# Reading a nanobody interface with mug51

The starting design is a nanobody (VHH) that rests mainly on its CDR3 loop against the Schizosaccharomyces pombe protein listed as serine/threonine-protein kinase mug51. All structures and binding effects described here are computed, not measured.

Target sequence: MPALLKINKKKNGQTKIDRLFSKRRKTSLAIEKNHSKASMCTGQSPLNIISYNVPPLIVLRNKTIRNSIEVLVEEMFRDIQMRQQTNVLVAQCPRMIVETQLIGLFQSNYTSVAEELEQSIRTGDIRRLYLNRSDKFCGESCLILRPEFDKLFTYYLCKFKDQEHIYTLIFKLHKLLIENPLPSYTSEELKFNWEERRLLISMGFLILAGTDSYGISLPNLGIFTHILRNSRNDLSNYLKKRPYREVIESSLYNRNVSVACKKKNEAFFGWKFRLCDAIGAGLVDSFMTTCGRAFRLTKKGLEMKF

Starting nanobody: EVQLVESGGGLVQPGGSLTLSCAASGFTFSYYGLAWYRQAPGKKRELVAGITYGGDTVYMDSVKGRFTISRDNAKNSVYLQMNSLRAEDTAVYYCATDYGYSSSWYEGYFDLWGQGTLVTVSS

In silico complex, binder last:
């Protein structure tokens, strides 16, 4: 049963997006019978969805950014585990979030969140990590809490306990990062010679992110990069096939259950977390309809290469 | 038992071609990064080519344009197509994989190695 949804108003946030990206002003939406709930036009959500969803913004505003990230990480990984069951990639994935999820969640409120975030990085409570795709900087960053960061360093110290040169290098790096936490480092701030920096880059602990600017990374971030790439590619490919490249949010939740898209065994974030990332990365626009929130693929999302 | 087995090495003239194969048994390739390393006599082991579980590839500079790494997850195999071979390509070639899903090609992360296959490029 096709249904045309007409959006009769233009929101302030979509005007800002129009200046950054070309997009259609309004479109008709088709509601698919197989993937939509008839009652979703009433605007109600089941309680079970709330237990697996991104916490409401109101709840997060009453927390520090550090504690908000803790809740988001816990909810996202609980949701991914429940949806992906026993998936090897999920079991080995470092517990962190991508920074675009915060951008998409907080949207116009992100400026004040970003200031608090930078302060927490300078205290060492939160670490910004740069994602790598093979040996190339991919431009995305993630946020990890201090306990998980330290746990991963402890793992690598244990792994190389019998290789004194490597052990000492990782130990010195960890100590430097703890004692002088910065978002990125110059060669002078790192206090390693070129040979040591080359080795740390080859090992995946450093990324040259610009002119004399080193970002911090970890060797096992490839799993998270893979999950993120799958999440974005799946959304883009699905929306490309939709009329006007649009979808009602509630119909996406039904698609996860049917698991008809690509590889059932691929790890995916839950839909609310995927949509936060997609908004924050500029891959989709969000807007309201009579049947709830909807999303439209942007030009950037159409041409995505994550 | 979990193992990697290389094959396809041999003697070849300069400018010739070889295809190296690496077959896995006892585990599923599709979740891991795979790499070819080589070691010439008296030299350190060095990365030749790598391929992620997502299909992204890396090559050492001296082999770019001549060598191609590929994987066939259905056959649990990885291949190294070597073209325009030179005397300096003479080495024992090793297949390796990393159970830890490393985003790095540092050889210290690779826990499973094959026995190696000798490639000799000689006129």
């Amino acid at each position: 049963m096709p249904a045309l949804l007409k959006i009769n108003k233009k929101k302030n946030g979509q005007t800002k997006i129009d200046r950054l990206f070309s997009k259609r002003r309004k479109t008709s939406l088709a509601i698919e019978k197989n993937h939509s709930k008839a009652s979703m036009c009433t605007g109600q959500s089941p309680l079970n969805i709330i237990s697996y969803n991104v916490p409401p913004l109101i709840v997060l505003r009453n927390k520090t950014i550090r504690n908000s990230i803790e809740v988001l990480v816990e909810e996202m990984f609980r949701d991914i585990q429940m949806r992906q069951q026993t998936n090897v990639l999920v079991a080995q994935c470092p517990r962190m979030i991508v920074e675009t999820q915060l951008i998409g969640l907080f949207q116009s409120n992100y400026t004040s969140v970003a200031e608090e975030l930078e302060q927490s990085i300078r205290t060492g409570d939160i670490r910004r990590l740069y994602l790598n795709r093979s040996d190339k900087f991919c431009g995305e960053s993630c946020l990890i809490l201090r306990p998980e960061f330290d746990k991963l360093f402890t793992y690598y110290l244990c792994k190389f306990k019998d290789q004194e040169h490597i052990y000492t290098l990782i130990f010195k790096l960890h100590k430097l990062l703890i004692e002088n936490p910065l978002p990125s480092y110059t060669s002078e701030e790192l206090k390693f010679n070129w040979e040591e920096r080359r080795l740390l880059i080859s090992m995946g602990f450093l990324i040259l992110a610009g002119t004399d600017s080193y970002g911090i990374s970890l060797p096992n971030l490839g799993i998270f990069t893979h999950i993120l790439r799958n999440s974005r590619n799946d959304l883009s490919n699905y929306l490309k096939k939709r009329p006007y490249r649009e979808v009602i949010e509630s119909s996406l939740y039904n698609r996860n259950v049917s698991v008809a898209c690509k590889k059932k065994n691929e790890a995916f974030f839950g839909w609310k977390f995927r949509l936060c990332d997609a908004i924050g990365a500029g891959l989709v626009d969000s807007f309201m309809t009579t049947c709830g929130r909807a999303f439209r693929l942007t030009k950037k999302g159409l041409e995505m290469k994550f | 038992e979990v193992q990697l087995v290389e094959s396809g090495g041999g003697l070849v003239q300069p400018g010739g071609s070889l295809t190296l194969s690496c077959a896995a048994s006892g585990f599923t390739f599709s979740y891991y990064g795979l790499a070819w390393y080589r070691q010439a006599p008296g030299k350190k082991r060095e990365l030749v080519a790598g391929i992620t579980y997502g299909g992204d590839t890396v090559y050492m500079d001296s082999v770019k344009g001549r060598f191609t790494i590929s994987r066939d997850n259905a056959k649990n195999s990885v291949y190294l197509q070597m073209n325009s071979l030179r005397a300096e390509d003479t080495a024992v070639y090793y297949c390796a994989t990393d159970y830890g899903y490393s985003s790095s090609w540092y050889e210290g992360y690779f826990d499973l190695w094959g026995q190696g296959t000798l490639v000799t490029v000689s006129s």

Numbering is sequential along each chain and follows no antibody scheme. In CDR3, Tyr101 lies against target Leu89 and Ile223, serines 102 to 104 hydrogen-bond to the target backbone, and Tyr106 and Tyr109 share target Phe160 and Met203. Binder Asp56 forms salt bridges with target Arg133 and Arg229, as binder Asp111 does with target Lys159. Each variant is compared with the parent, the best design so far.

## Position 33 and the CDR3 serines

Q: Binder Gly33 has no stable contact, Tyr99 grazes target Gln92, and Ser103 hydrogen-bonds to the backbone of target Pro219. What does Gly33Asp/Tyr99Leu/Ser103Asp do?

A: Predicted affinity decreases, and the parent stays. No reliable pose emerges, so contacts cannot explain the loss.

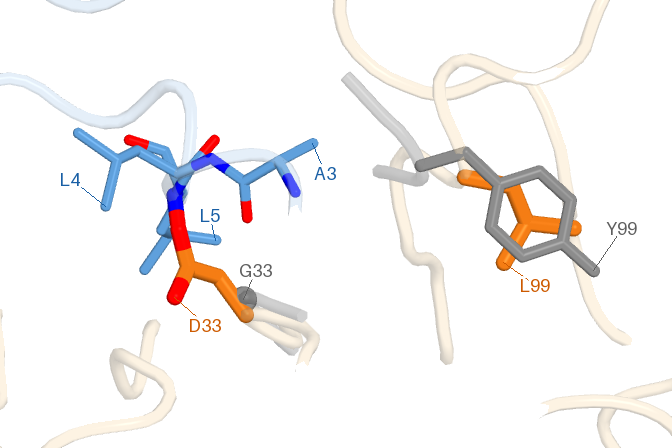
Tyr99Leu and Gly33Asp (old side chains gray, new orange) are shown with target Ala3, Leu4 and Leu5 (blue), the parent overlaid on the new pose. The close-ups each come from a single predicted structure, whose polar contacts are dashed; only those that persist from model to model count as bonds in the text.

Q: What if that serine becomes glycine instead, in Gly33Asp/Tyr99Leu/Ser103Gly?

A: The set is predicted to be neutral and is not kept. In a shifted pose, Gly103 retains the main-chain bond to target Pro219, which needs no side chain. Binder Tyr53 gains target Ile223 while Ser104 loses its packing on target Met203, so gains and losses may cancel.

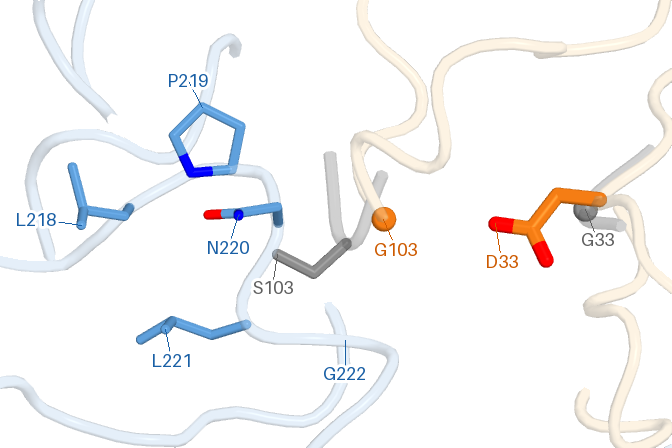
Ser103Gly and Gly33Asp appear with target Leu218 through Gly222.

Q: In CDR2, Tyr53 leans on target His226. How does Gly33Asp/Tyr53Trp/Tyr99Leu fare?

A: This variant is expected to be a weaker binder and is dropped. Its placement is too uncertain to show whether the larger ring is responsible.

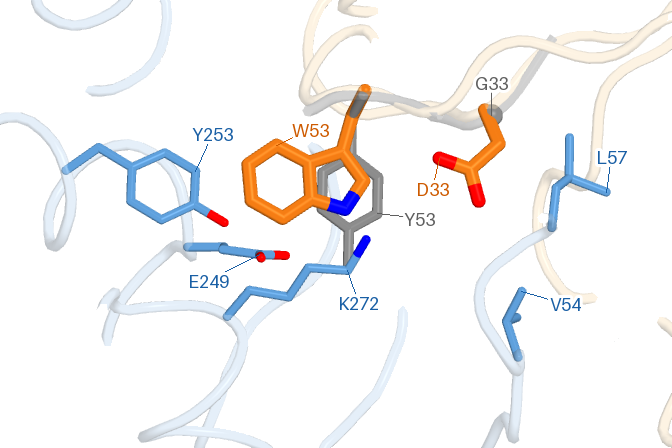
Tyr53Trp and Gly33Asp are shown with target Val54, Leu57 and Tyr253, the parent overlaid on the new pose.

Q: Binder Ser104 bonds to the backbone of target Ser202 and touches Met203. What follows from Gly33Asp/Tyr99Leu/Ser104Thr?

A: The combination is predicted to be deleterious and is discarded. A branched threonine might crowd the loop, but there is no dependable pose to confirm this.

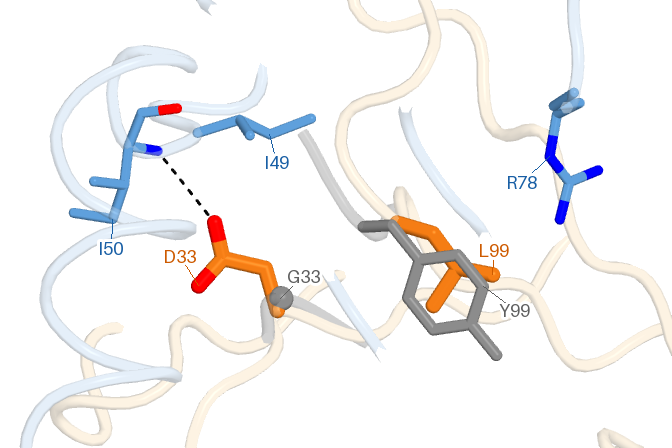
Tyr99Leu and Gly33Asp are shown with target Ile49, Ile50 and Arg78, the parent overlaid on the new pose.

Q: At the same positions, where only Ser104 engages the target steadily, what does Gly33Trp/Tyr99Thr/Ser104Gly do?

A: Predicted affinity is about unchanged, so the starting design remains the parent. The pose shifts and Gly104 only brushes the target, but the backbones of binder Trp105 and Tyr106 now bond to target Ser202. That may offset the loss of the serine and of the salt bridge to target Lys159.

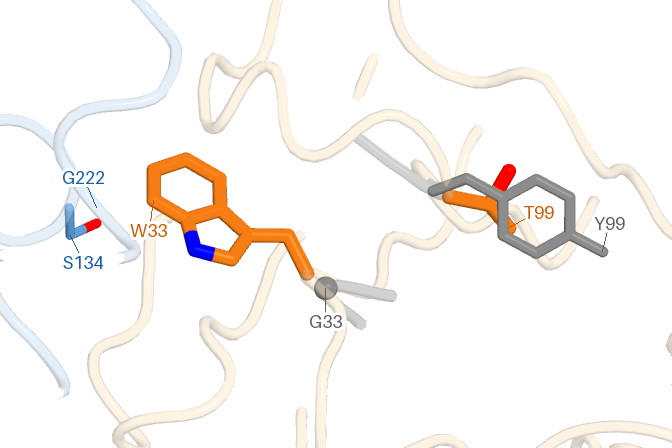
Tyr99Thr and Gly33Trp appear with target Ser134 and Gly222.

## The CDR3 aromatics and position 33

Q: Binder Tyr101 touches target Leu89 and Ile223, Ser103 bonds to target Pro219, and Gly33 has no partner. What is the effect of Gly33Phe/Tyr101Phe/Ser103Asp?

A: Predicted affinity increases, and this variant becomes the parent. In a shifted pose, Phe101 nestles against target Val88, Leu89, Gln92 and Ile223, while Asp103 meets target Gly222 and bonds to the Ile223 backbone. Phe33 makes no lasting contact. Fuller burial of ring 101 in a mostly hydrophobic patch may help, though no replacement is isolated.

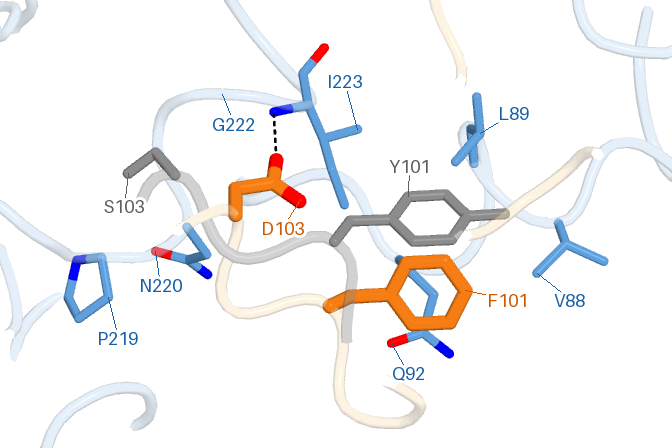
Tyr101Phe and Ser103Asp appear with target Val88, Leu89, Gln92, Gly222 and Ile223.

Q: Binder Phe101 and Asp103 hold those contacts, and Tyr99 now has none. What happens with Tyr99Leu/Phe101Tyr/Asp103Ser?

A: The set is predicted to be beneficial and is carried forward. Tyr101 keeps the same partners, Ser103 rests on target Gly222, and binder Asp56 regains its salt bridge to target Arg133. This parent differs from the start only by Phe33 and Leu99. Neither touches the target steadily, so they may act by shaping the loops.

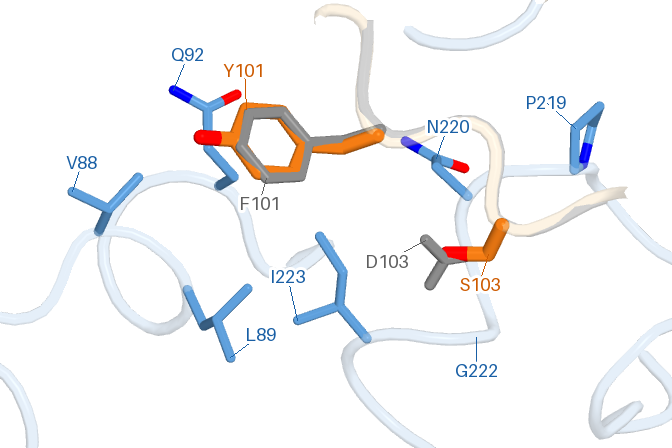
Phe101Tyr and Asp103Ser appear with target Val88, Leu89, Gln92, Gly222 and Ile223.

Q: Binder Phe33 lacks a stable partner, while Tyr101 fills the patch around target Leu89. How does Phe33Asp/Tyr101Trp compare?

A: It is expected to be a far weaker binder and is rejected. No convincing pose forms. Tryptophan could be too bulky, or the aspartate could unsettle the loops.

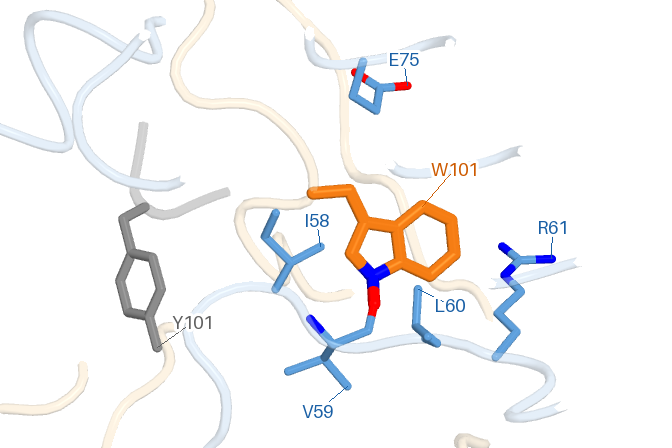
Tyr101Trp is shown with target Ile58 through Arg61, the parent overlaid on the new pose.

Q: Binder Ser102 hydrogen-bonds to target Tyr156. What does Phe33Asp/Ser102Thr do?

A: Predicted affinity decreases sharply, leaving the parent in place. The pose is unreliable, and the added methyl group cannot be judged apart from Asp33.

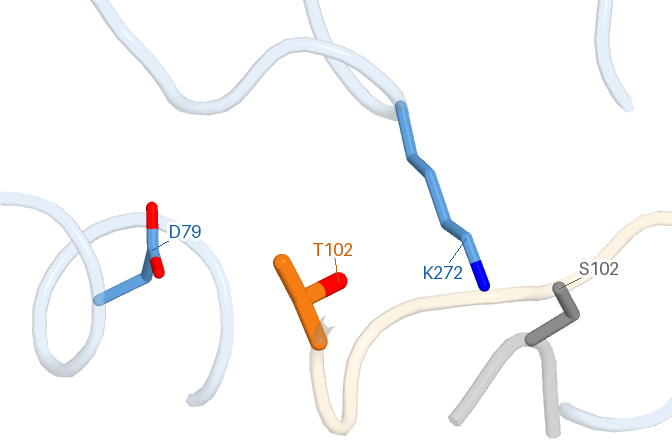
Ser102Thr is shown with target Asp79 and Lys272, the parent overlaid on the new pose.

Q: Binder Tyr109 sits among target Tyr156, Lys159, Phe160, Met203 and Pro219 and bonds to the Met203 backbone. What comes of Phe33Asp/Tyr109Phe?

A: The pair is predicted to be strongly deleterious and is dropped. Removing the hydroxyl could cost that bond, but no trustworthy pose shows it.

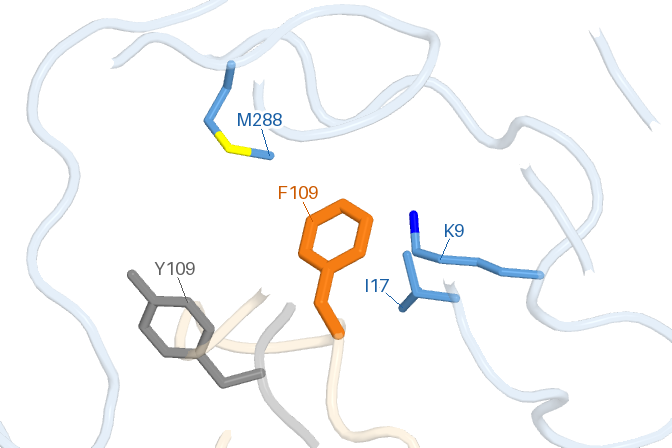
Tyr109Phe is shown with target Lys9, Ile17 and Met288, the parent overlaid on the new pose.

Q: What about a larger ring in that same pocket, with Phe33Asp/Tyr109Trp?

A: Again a far weaker binder is expected, with no settled pose, and the parent stays. These four large losses share Phe33Asp, making it the likeliest common cause, although the accompanying replacements may contribute.

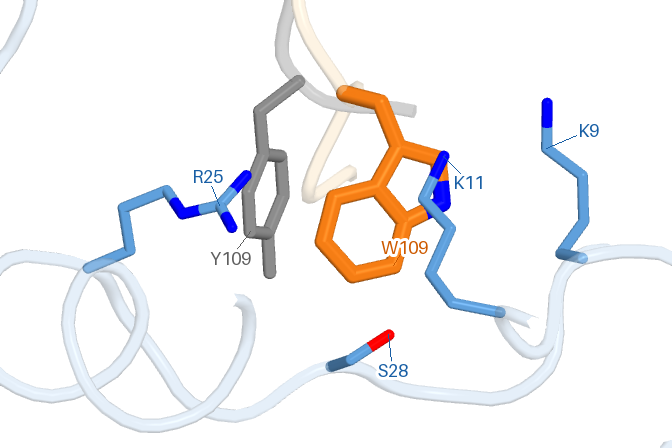
Tyr109Trp is shown with target Lys9, Lys11 and Arg25, the parent overlaid on the new pose.

Q: Binder Phe33 still has no steady target partner. What does Phe33Tyr do alone?

A: Predicted affinity increases slightly, and Tyr33 joins the parent. It gains no stable contact, so the interface does not explain the improvement. The ring may preserve loop support while the hydroxyl suits a partly exposed site.

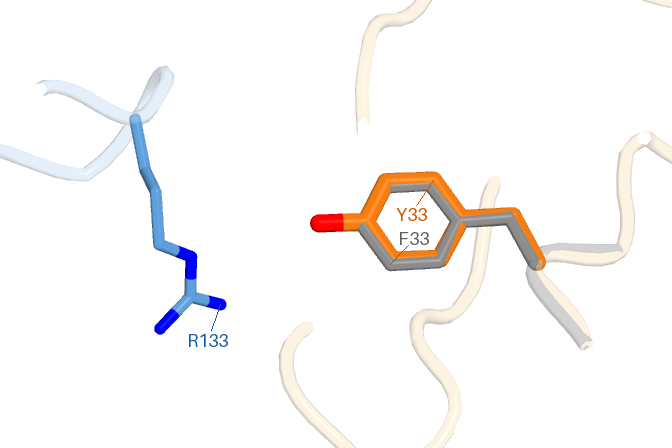
Phe33Tyr appears with target Arg133.

## The CDR3 tip and the CDR1 rim

Q: Binder Ser104 bonds to the backbone of target Ser202. What is the result of Ser104His?

A: The replacement is predicted to be slightly beneficial and is kept. His104 retains the bond and lies against target Asp135, Ser202, Met203 and Gly204. Binder Ser102 gains a main-chain bond to target Asn220, while Tyr106 leaves target Leu199. The polar ring probably helps by covering surface that serine cannot reach.

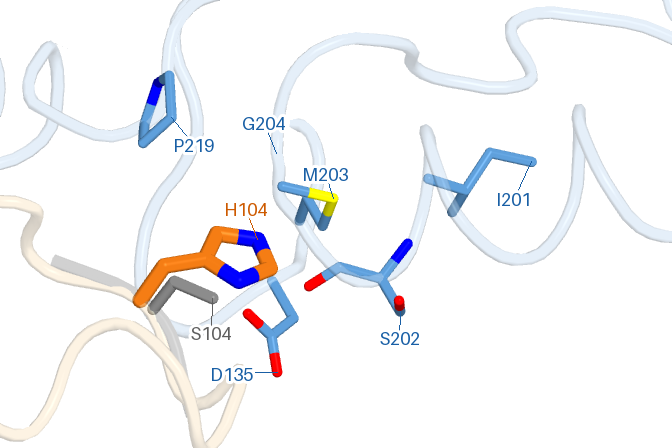
Ser104His appears with target Asp135 and Ile201 through Gly204.

Q: Binder His104 covers that surface, whereas Leu99 and Leu112 have no persistent contacts. How does Leu99Arg/His104Ser/Leu112Tyr fare?

A: A much weaker binder is expected, and it is set aside. Ser104 keeps only the bond to target Ser202, Arg99 skims target Gln92, and Tyr112 finds no partner. Binder Ser102 loses its bonds to target Tyr156 and Asn220, though Ser103 gains others. Since histidine brought only a slight gain, the leucine replacements probably add to the loss, perhaps by disturbing the base of CDR3.

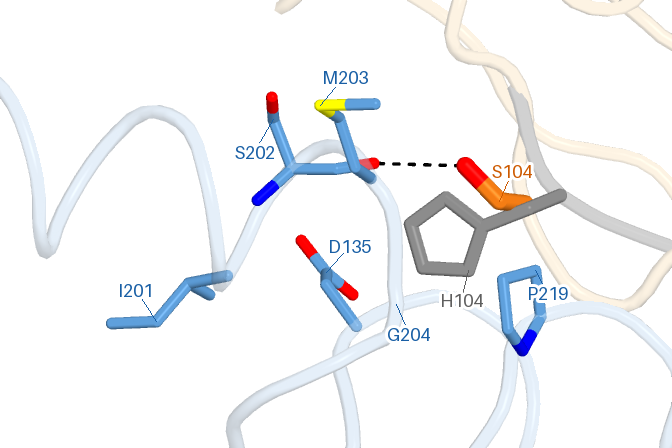
His104Ser appears with target Asp135, Ser202, Met203 and Gly204.

Q: Binder Thr28 has no regular contact, and Tyr101 meets target Val88, Leu89, Gln92 and Ile223. What does Thr28Glu/Tyr101Phe do?

A: Predicted affinity decreases greatly, so the parent stands. Glu28 forms a salt bridge with target Lys264, but binder Phe101 and Tyr53 both lose target Leu89, and binder Tyr31 trades target Val88 and Asn265 for Thr86. The new charge pair may pull the binder away from better packing.

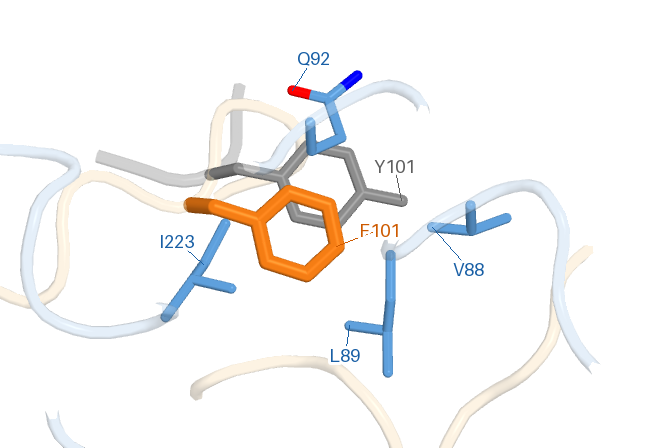
Tyr101Phe appears with target Val88, Leu89, Gln92 and Ile223.

Q: Binder Tyr33 now just grazes target Ser134, and His104 spans target Asp135 and Ser202 through Gly204. What follows from Tyr33Thr/His104Ser?

A: The pair is predicted to be deleterious and is not adopted. Thr33 has no firm contact, Ser104 holds target Ser202 and Met203, and binder Ser102 again loses its bonds. Giving up both rings plausibly costs loop support as well as packing.

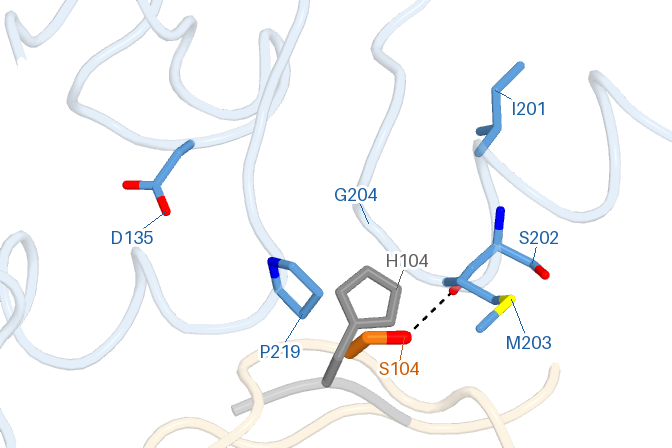
His104Ser appears with target Asp135, Ser202, Met203 and Pro219.

Q: Binder Ser30 brushes target Asn265, Leu34 has no target partner, and Tyr101 occupies the patch around target Leu89. What does Ser30Arg/Leu34Met/Tyr101Phe do?

A: It is predicted to be neutral, and the parent is retained. Arg30 only skims target Lys264, Met34 makes no stable contact, and Phe101 keeps all of tyrosine's partners. The hydroxyl seems dispensable here, which points toward Glu28 as the source of the earlier loss with Phe101.

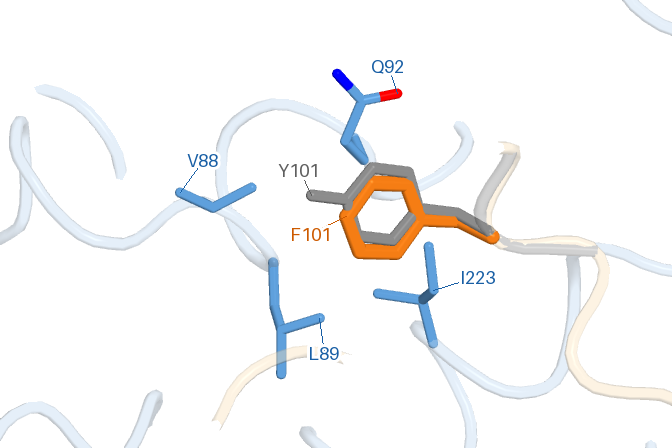
Tyr101Phe is drawn with target Val88, Leu89, Gln92 and Ile223.

## The whole interface

The best design carries Gly33Tyr/Tyr99Leu/Ser104His. It is expected to be a far stronger binder than the start, with moderate confidence in its modelled interface.

Final nanobody: EVQLVESGGGLVQPGGSLTLSCAASGFTFSYYYLAWYRQAPGKKRELVAGITYGGDTVYMDSVKGRFTISRDNAKNSVYLQMNSLRAEDTAVYYCATDLGYSSHWYEGYFDLWGQGTLVTVSS

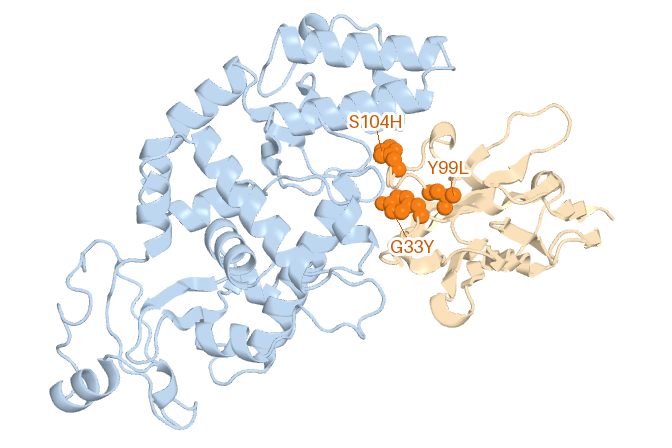
The final complex shows the target in pale blue and the binder in pale orange, with side chains that differ from the start as orange spheres.

The predictions favor aromatic rings on two largely hydrophobic target patches: binder Tyr31, Tyr53 and Tyr101 around Val88, Leu89 and Ile223, and binder Tyr106 and Tyr109 around Phe160 and Met203. Between them, the best design keeps small polar residues at 102 and 103, with a slight preference for histidine at 104. Binder Asp56 and Asp111 pair with target Arg133, Arg229 and Lys159.

Behind the contact surface, the predictions favor tyrosine or phenylalanine at binder position 33 together with leucine at 99, although these hardly touch the target. They disfavor variants that exchange ring 33 for aspartate or threonine, introduce Arg99 with Tyr112, or add Glu28. Each of those cautions rests on combined replacements, with the most consistent evidence against Phe33Asp.